# A helical minibinder against tRNA-specific adenosine deaminase

We began with a 63-residue, three-helix minibinder set against a tRNA-specific adenosine deaminase from Pseudomonadota. All the structures and binding effects here were computed, and none was measured.

The target sequence: MTEMHAGARDARYMQLALEQAQHAWDLGEVPVGAVVVKDDEVIAVGYNQPIGRHDPTAHAEVMALRAAAEKLGNYRLPGCELYVTLEPCVMCSGAMLHARLARVVYGAGDPKTGACGSVLNLFEQPALNHQTAIVGGVLADECGAFLKRFFAERRRAQAEARKLASPAT

The starting design: DDEDEENFERARAEMLERFEESDGDPEDVADDLLMQFYSLYMNGYISDRVMDRIFDAFDELLQ

The binder's second helix formed most of the interface. At one end, Glu27, Asp31 and Asp32 made salt bridges with the target's Arg155 or Lys148. In the middle, Met35 and Tyr38 lay against target Phe151. At the far end, Ser39 and Asn43 hydrogen-bonded to target Thr113, while Met42 reached target His59. The third helix rested along the target's Arg154, Arg155, Gln158 and Arg162, and Glu14 in the first helix paired with target Lys112.

Each candidate was made from the best design so far and compared with it, and every change was to the binder.

## Along the second helix

We start with Tyr38Arg and Leu40Asp. Tyr38 had touched the target's Val30 and Phe151 and hydrogen-bonded to its Arg154, while Leu40 lay against its Lys112. The pair was predicted to diminish binding sharply, and the binder could no longer be placed reliably. Putting charges where largely nonpolar side chains had packed may have been costly, though we cannot divide the blame.

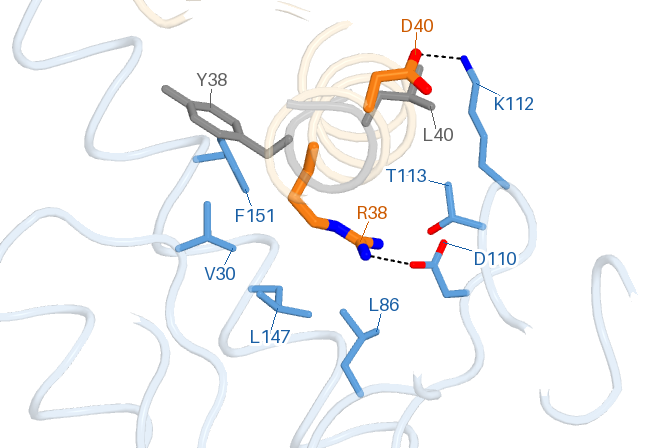
Tyr38Arg and Leu40Asp near target Val30, Phe151 and Lys112, with old side chains in gray, new ones in orange and target residues in blue. Throughout, dashed lines are the polar contacts of just the one model drawn; the text goes by what most predictions agree on, which may be fewer bonds.

Next came Leu34Val and Gln36Phe. Leu34 had rested on target Arg155, and Gln36 on target Pro111 and Lys112. These changes were expected to hurt badly, and again no trustworthy arrangement emerged. Valine is shorter than leucine and less comfortable in a helix, and phenylalanine is bulkier than glutamine, so either could have upset the fit.

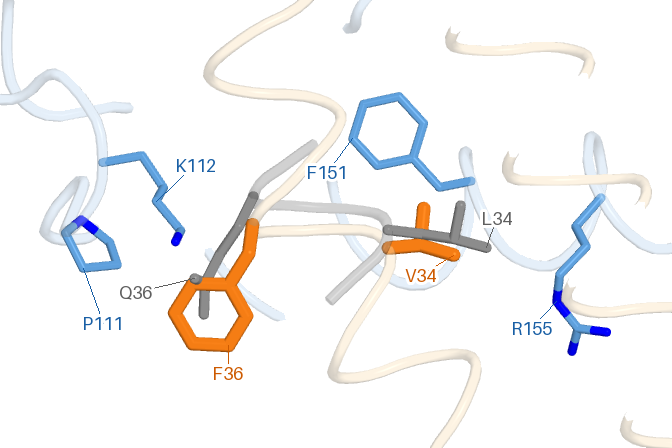
Leu34Val and Gln36Phe beside target Pro111, Lys112, Phe151 and Arg155.

Another candidate combined Met35Val with Gln36Glu. Met35 had touched the target's Leu147, Lys148 and Phe151, next to Gln36 on the Pro111–Lys112 loop. This combination was predicted to boost binding, and it became the best design so far. Val35 kept the same neighbors with a smaller side chain, and Glu36 added a salt bridge to Lys112. Elsewhere, binder Asp28 paired with target Lys148 and binder Asp31 touched target Ala152, although binder Arg18 came close to the like-charged Lys112. A snugger fit and better charge pairing may both have contributed.

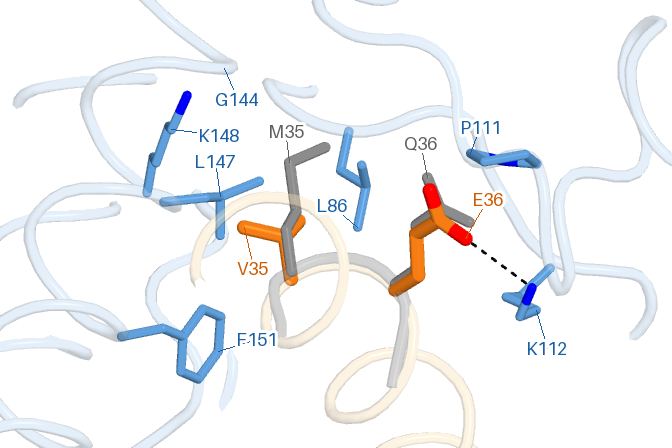
Met35Val and Gln36Glu among target Pro111, Lys112, Leu147, Lys148 and Phe151.

With those changes carried forward, we come to Asp28Glu and Leu34Lys. Asp28 held its new bridge to target Lys148, and Leu34 now touched both Phe151 and Arg155 of the target. The prediction was a steep fall in binding, with no dependable placement of the binder. Lysine would bring a positive charge beside Arg155, a plausible problem, but the longer acid at position 28 could also have mattered.

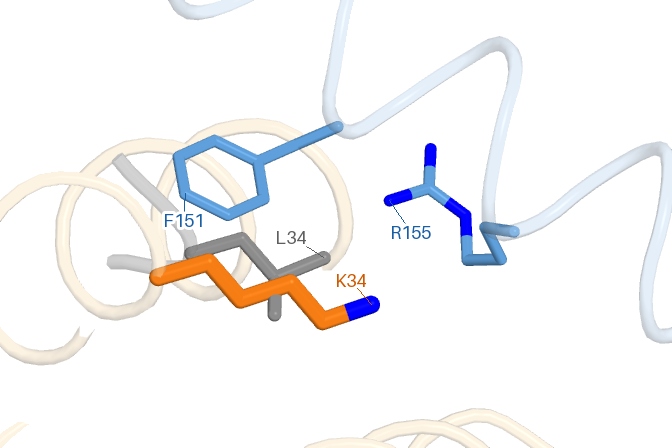
Leu34Lys beside target Phe151 and Arg155.

Glu27Met and Asp32Leu replaced acids with nonpolar residues. Glu27 had bridged to the target's Arg155 and Arg156, and Asp32 to its Lys148. The exchange was expected to hurt. Met27 still touched Arg155 and Leu32 touched Lys148, but neither could form a salt bridge. The binder also lost the Asp28 bridge and a contact between Leu62 and target Arg155. Nonpolar contact apparently did not replace charge pairing on this basic surface.

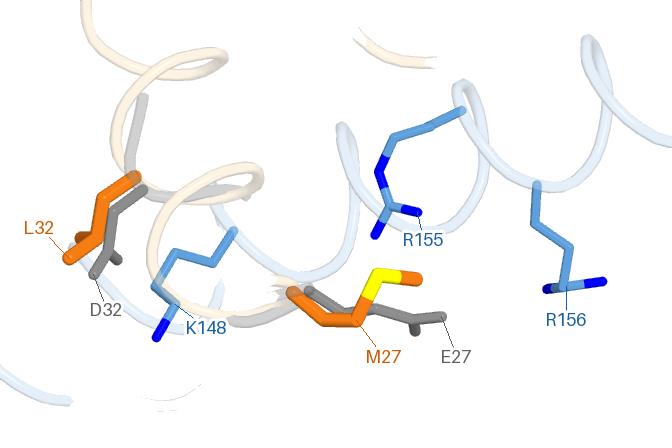
Glu27Met and Asp32Leu near target Lys148, Arg155 and Arg156.

## The third helix and the target's arginines

Phe55Trp enlarged a ring that lay against the target's Arg154, Arg155 and Gln158. This single change was predicted to boost binding and was carried forward. Trp55 kept the same partners, and its broader ring probably covered their long side chains better. Binder Glu27 settled against Arg155, and binder Asp59 against target Arg162. The gain came despite losing the Glu27 bridge to Arg156, the Tyr38 hydrogen bond to Arg154 and the Leu62 contact with Arg155.

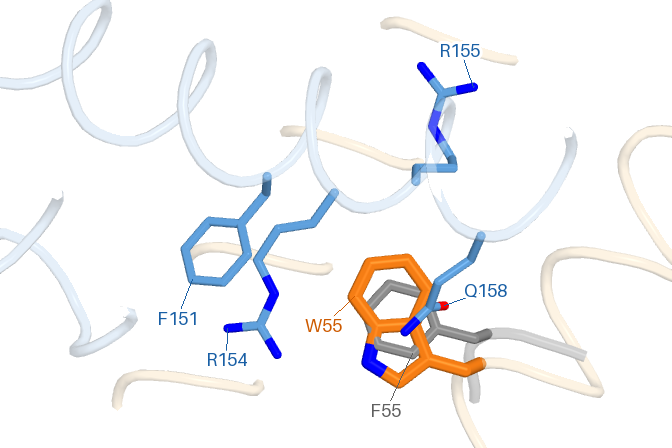
Phe55Trp against target Phe151, Arg154, Arg155 and Gln158.

## Around the target's Val30, Ile51 and His59

Tyr41Arg altered a residue in the second helix that rested on target Ile51. Binding was predicted to diminish. Arg41 found no lasting partner on the target, which suggests that the ring had given isoleucine a nonpolar surface that a flexible, charged side chain could not supply.

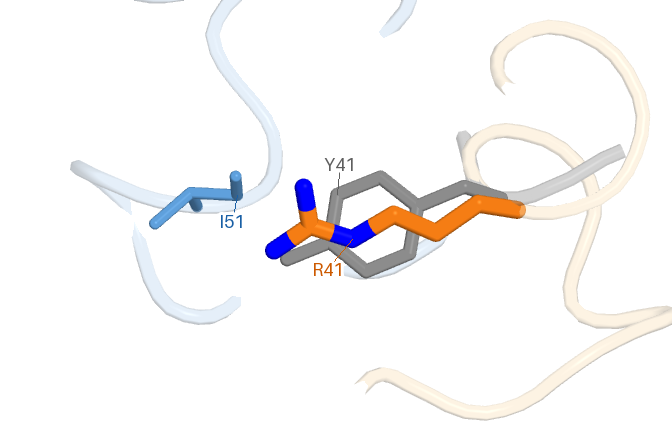
Tyr41Arg beside target Ile51.

The next candidate paired Glu27Tyr with Met42Trp. Glu27 had touched and bridged to target Arg155, while Met42 touched target Val30 and made a backbone hydrogen bond with target His59. Together they were expected to hurt. Tyr27 stayed against Arg155 without the bridge, Trp42 only grazed the target's Asn48, Pro50 and His59, and binder Tyr41 lost hold of Ile51. Tryptophan may have been too bulky here, though the missing charge could also explain the result.

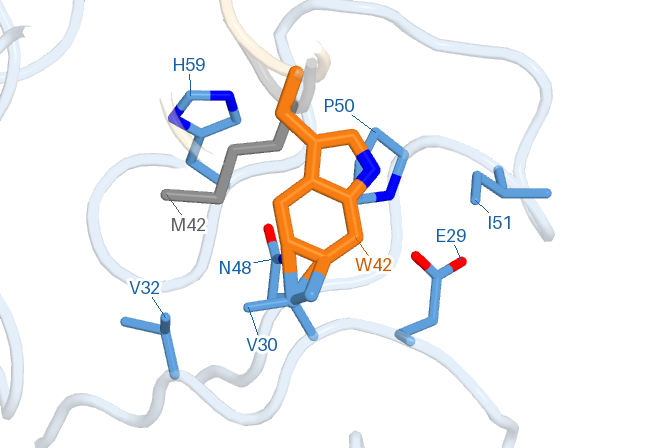
Met42Trp among target Val30, Asn48, Pro50, Ile51 and His59.

Asp31Glu and Tyr38Phe were both chemically conservative. Asp31 had touched target Ala152 and bridged to target Arg155, and Tyr38 lay on target Val30 and Phe151. The pair was predicted to diminish binding greatly. Phe38 kept those contacts and also touched target Arg154, but Glu31 lost the bridge and merely brushed target Lys148 and Ala152. The binder's Asp28 bridge disappeared too. Acid length may matter at position 31, although the loss of the tyrosine hydroxyl was not tested separately.

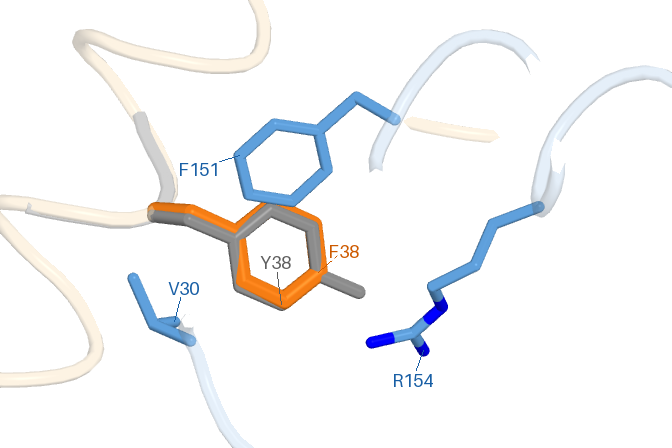
Tyr38Phe beside target Val30, Phe151 and Arg154.

## The patch at the target's Phe151

Leu16Glu came with Val35Met, which restored the original methionine. Leu16, in the first helix, had no regular contact with the target, while Val35 touched target Leu147, Lys148 and Phe151. This candidate was expected to hurt considerably. Glu16 also stayed clear of the target, Met35 lost Lys148, and the salt bridges from binder Asp28 and Glu36 vanished. The longer side chain may have shifted the helix, or the new charge may have disturbed the binder's own fold.

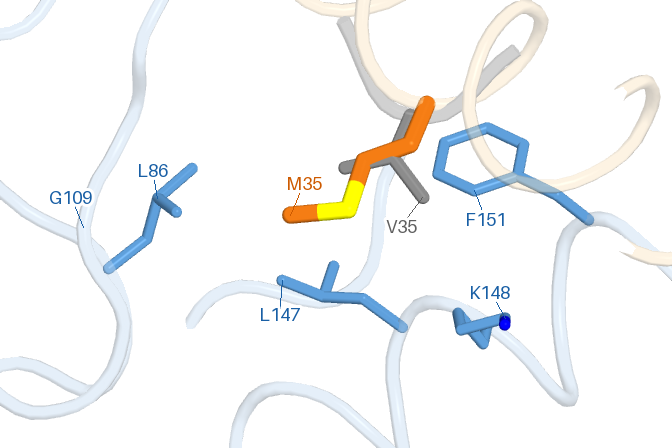
Val35Met among target Leu147, Lys148 and Phe151.

Then came Leu34Phe with Asp59Ala. Leu34 sat on target Phe151 and Arg155, and binder Asp59 touched and bridged to target Arg162. The model predicted diminished binding. Phe34 kept the same neighbors, but Ala59 scarcely reached Arg162. The binder also lost the Asp28 bridge and Glu27's close packing against Arg155. Alanine may have offered too little surface, or the ring at position 34 may have fitted less well.

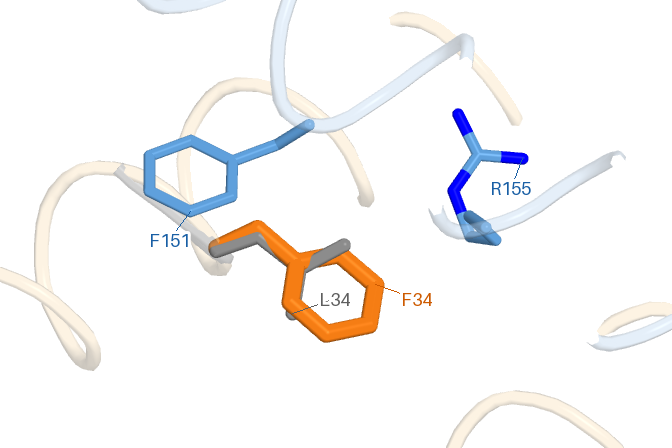
Leu34Phe beside target Phe151 and Arg155.

Leu34Val returned, this time with Val35Phe. Both old residues touched target Phe151, with Leu34 also on target Arg155 and Val35 on target Leu147 and Lys148. A large loss of binding was predicted. Val34 kept its partners, while Phe35 left Lys148 and reached target Leu86 and Pro111. Binder Ala30 gained a contact with Arg155, and Tyr38 regained its hydrogen bond, but the Asp28 and Glu36 bridges and Glu27's packing were lost. As with methionine, a large residue at position 35 may have displaced the helix, though Val34 could share the blame.

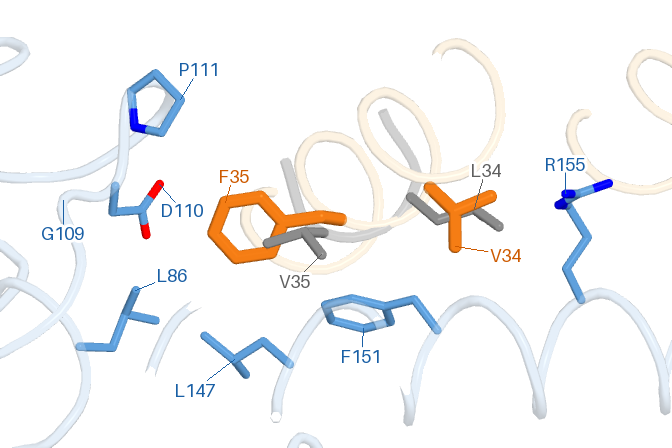
Val35Phe and Leu34Val near target Leu86, Pro111, Leu147, Phe151 and Arg155.

## The rim of the interface

Tyr45Phe removed the hydroxyl from a loop residue that rested on target Thr113. Predicted binding was essentially unchanged, so we kept tyrosine. Phe45 made the same contact, suggesting that the ring was sufficient.

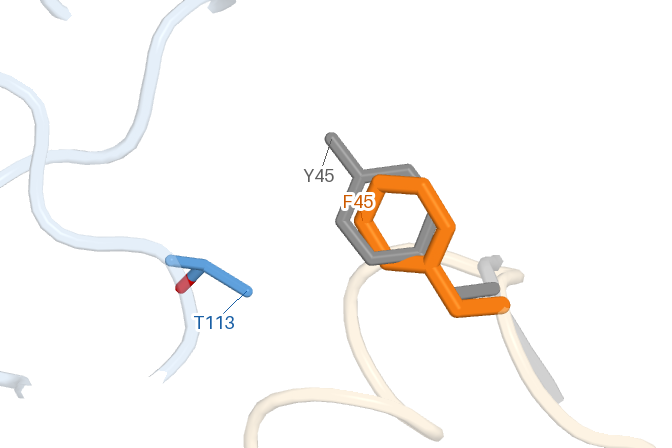
Tyr45Phe beside target Thr113.

Phe58Leu and Asp59Leu altered neighbors in the third helix. Phe58 by now had no persistent target contact, while Asp59 touched and bridged to target Arg162. These changes were expected to help, and they gave us a new best design so far. Leu58 remained off the target, but Leu59 spread across its Gln158, Ala159 and Arg162, and binder Leu62 returned to target Arg155. Broader nonpolar contact, which alanine had not offered, may have outweighed the lost bridges from positions 59 and 36. Leu58 could also have contributed through the binder's own packing.

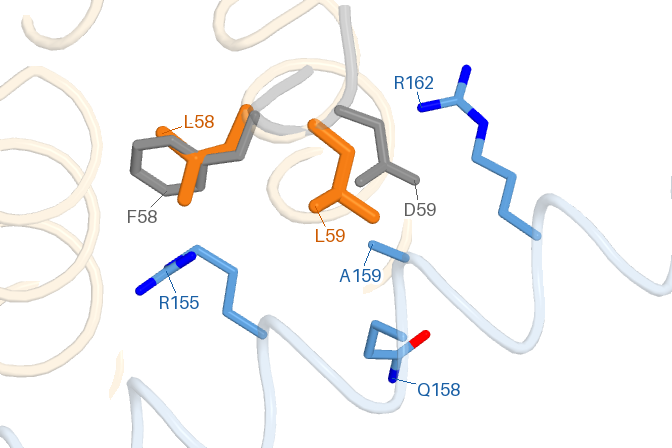
Asp59Leu and Phe58Leu near target Arg155, Gln158, Ala159 and Arg162.

On that background came Leu34Tyr and Gln63Glu. Leu34 touched target Phe151, and Gln63, at the binder's tail, had no stable partner on the target. The pair was predicted to diminish binding severely. Tyr34 touched both Phe151 and Arg155, and Glu63 just skimmed target Arg162. Binder Asp31 met target Lys148, and the Glu36 bridge to target Lys112 returned, with binder Arg18 again near that lysine. These contacts do not readily explain so large a loss.

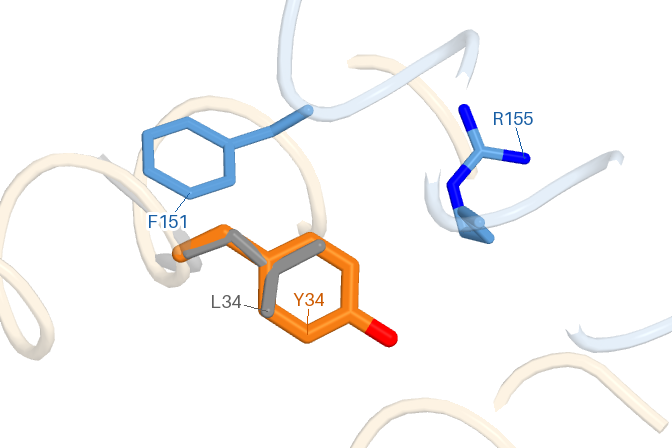
Leu34Tyr beside target Phe151 and Arg155.

Glu6Arg reversed a charge in the first helix, at a position that did not engage the target. It was expected neither to help nor to hurt, and we kept glutamate. Arg6 also stayed away from the interface, which probably explains the indifference.

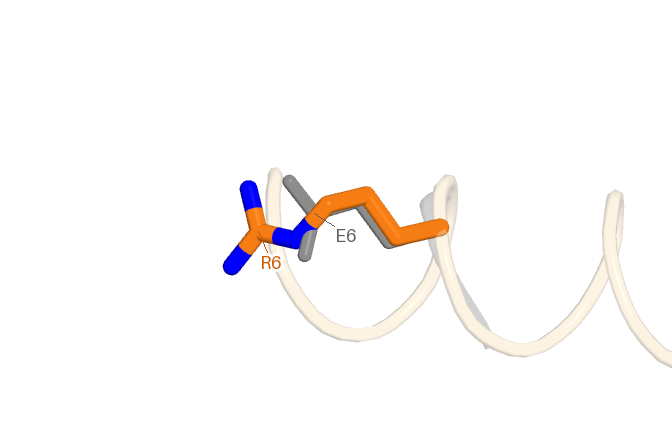
Glu6Arg, with no target residue close enough to be drawn.

## What this target asks of a binder

The best design overall carried Met35Val, Gln36Glu, Phe55Trp, Phe58Leu and Asp59Leu. It was predicted to bind far better than the starting design, with a confidently modelled interface.

Its sequence: DDEDEENFERARAEMLERFEESDGDPEDVADDLLVEFYSLYMNGYISDRVMDRIWDALLELLQ

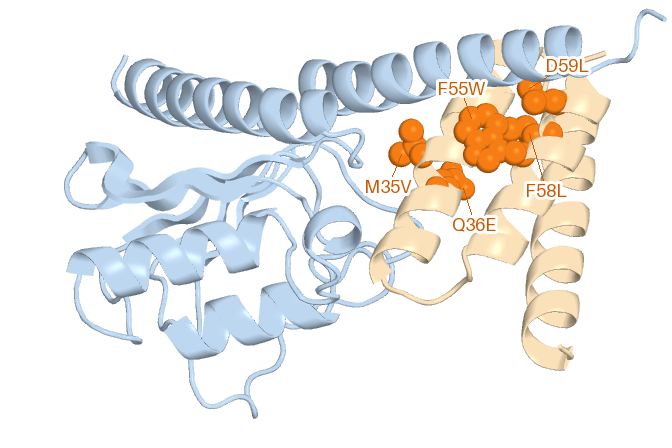
The final complex, with the target in pale blue, the binder in pale orange and side chains that differ from the start as orange spheres.

The predictions favored a closely fitted nonpolar center, with binder Leu34, a compact Val35 and Tyr38 against target Phe151. Every candidate that replaced Leu34 fared worse, although each carried a second change. Farther along, they favored keeping Tyr41 on target Ile51 and Met42 by target Val30 and His59. Either ring served at position 45, and the hydrogen bonds from Ser39 and Asn43 to target Thr113 persisted but were never tested.

Around that center, they favored acids at binder positions 27, 28, 31 and 32, facing target Lys148 and Arg155. Glu36 suited the target's Lys112 loop, although its salt bridge came and went. In the third helix, they favored a broad aromatic at position 55 and, alongside Leu58, a leucine at position 59 to cover the target's stretch from Arg154 to Arg162.

They argued against arginine at position 41 and, less certainly because the changes came in pairs, against bulk at 35 or 42, new charges at 34, 38 or 40, and removing or lengthening the acids that face Lys148 and Arg155.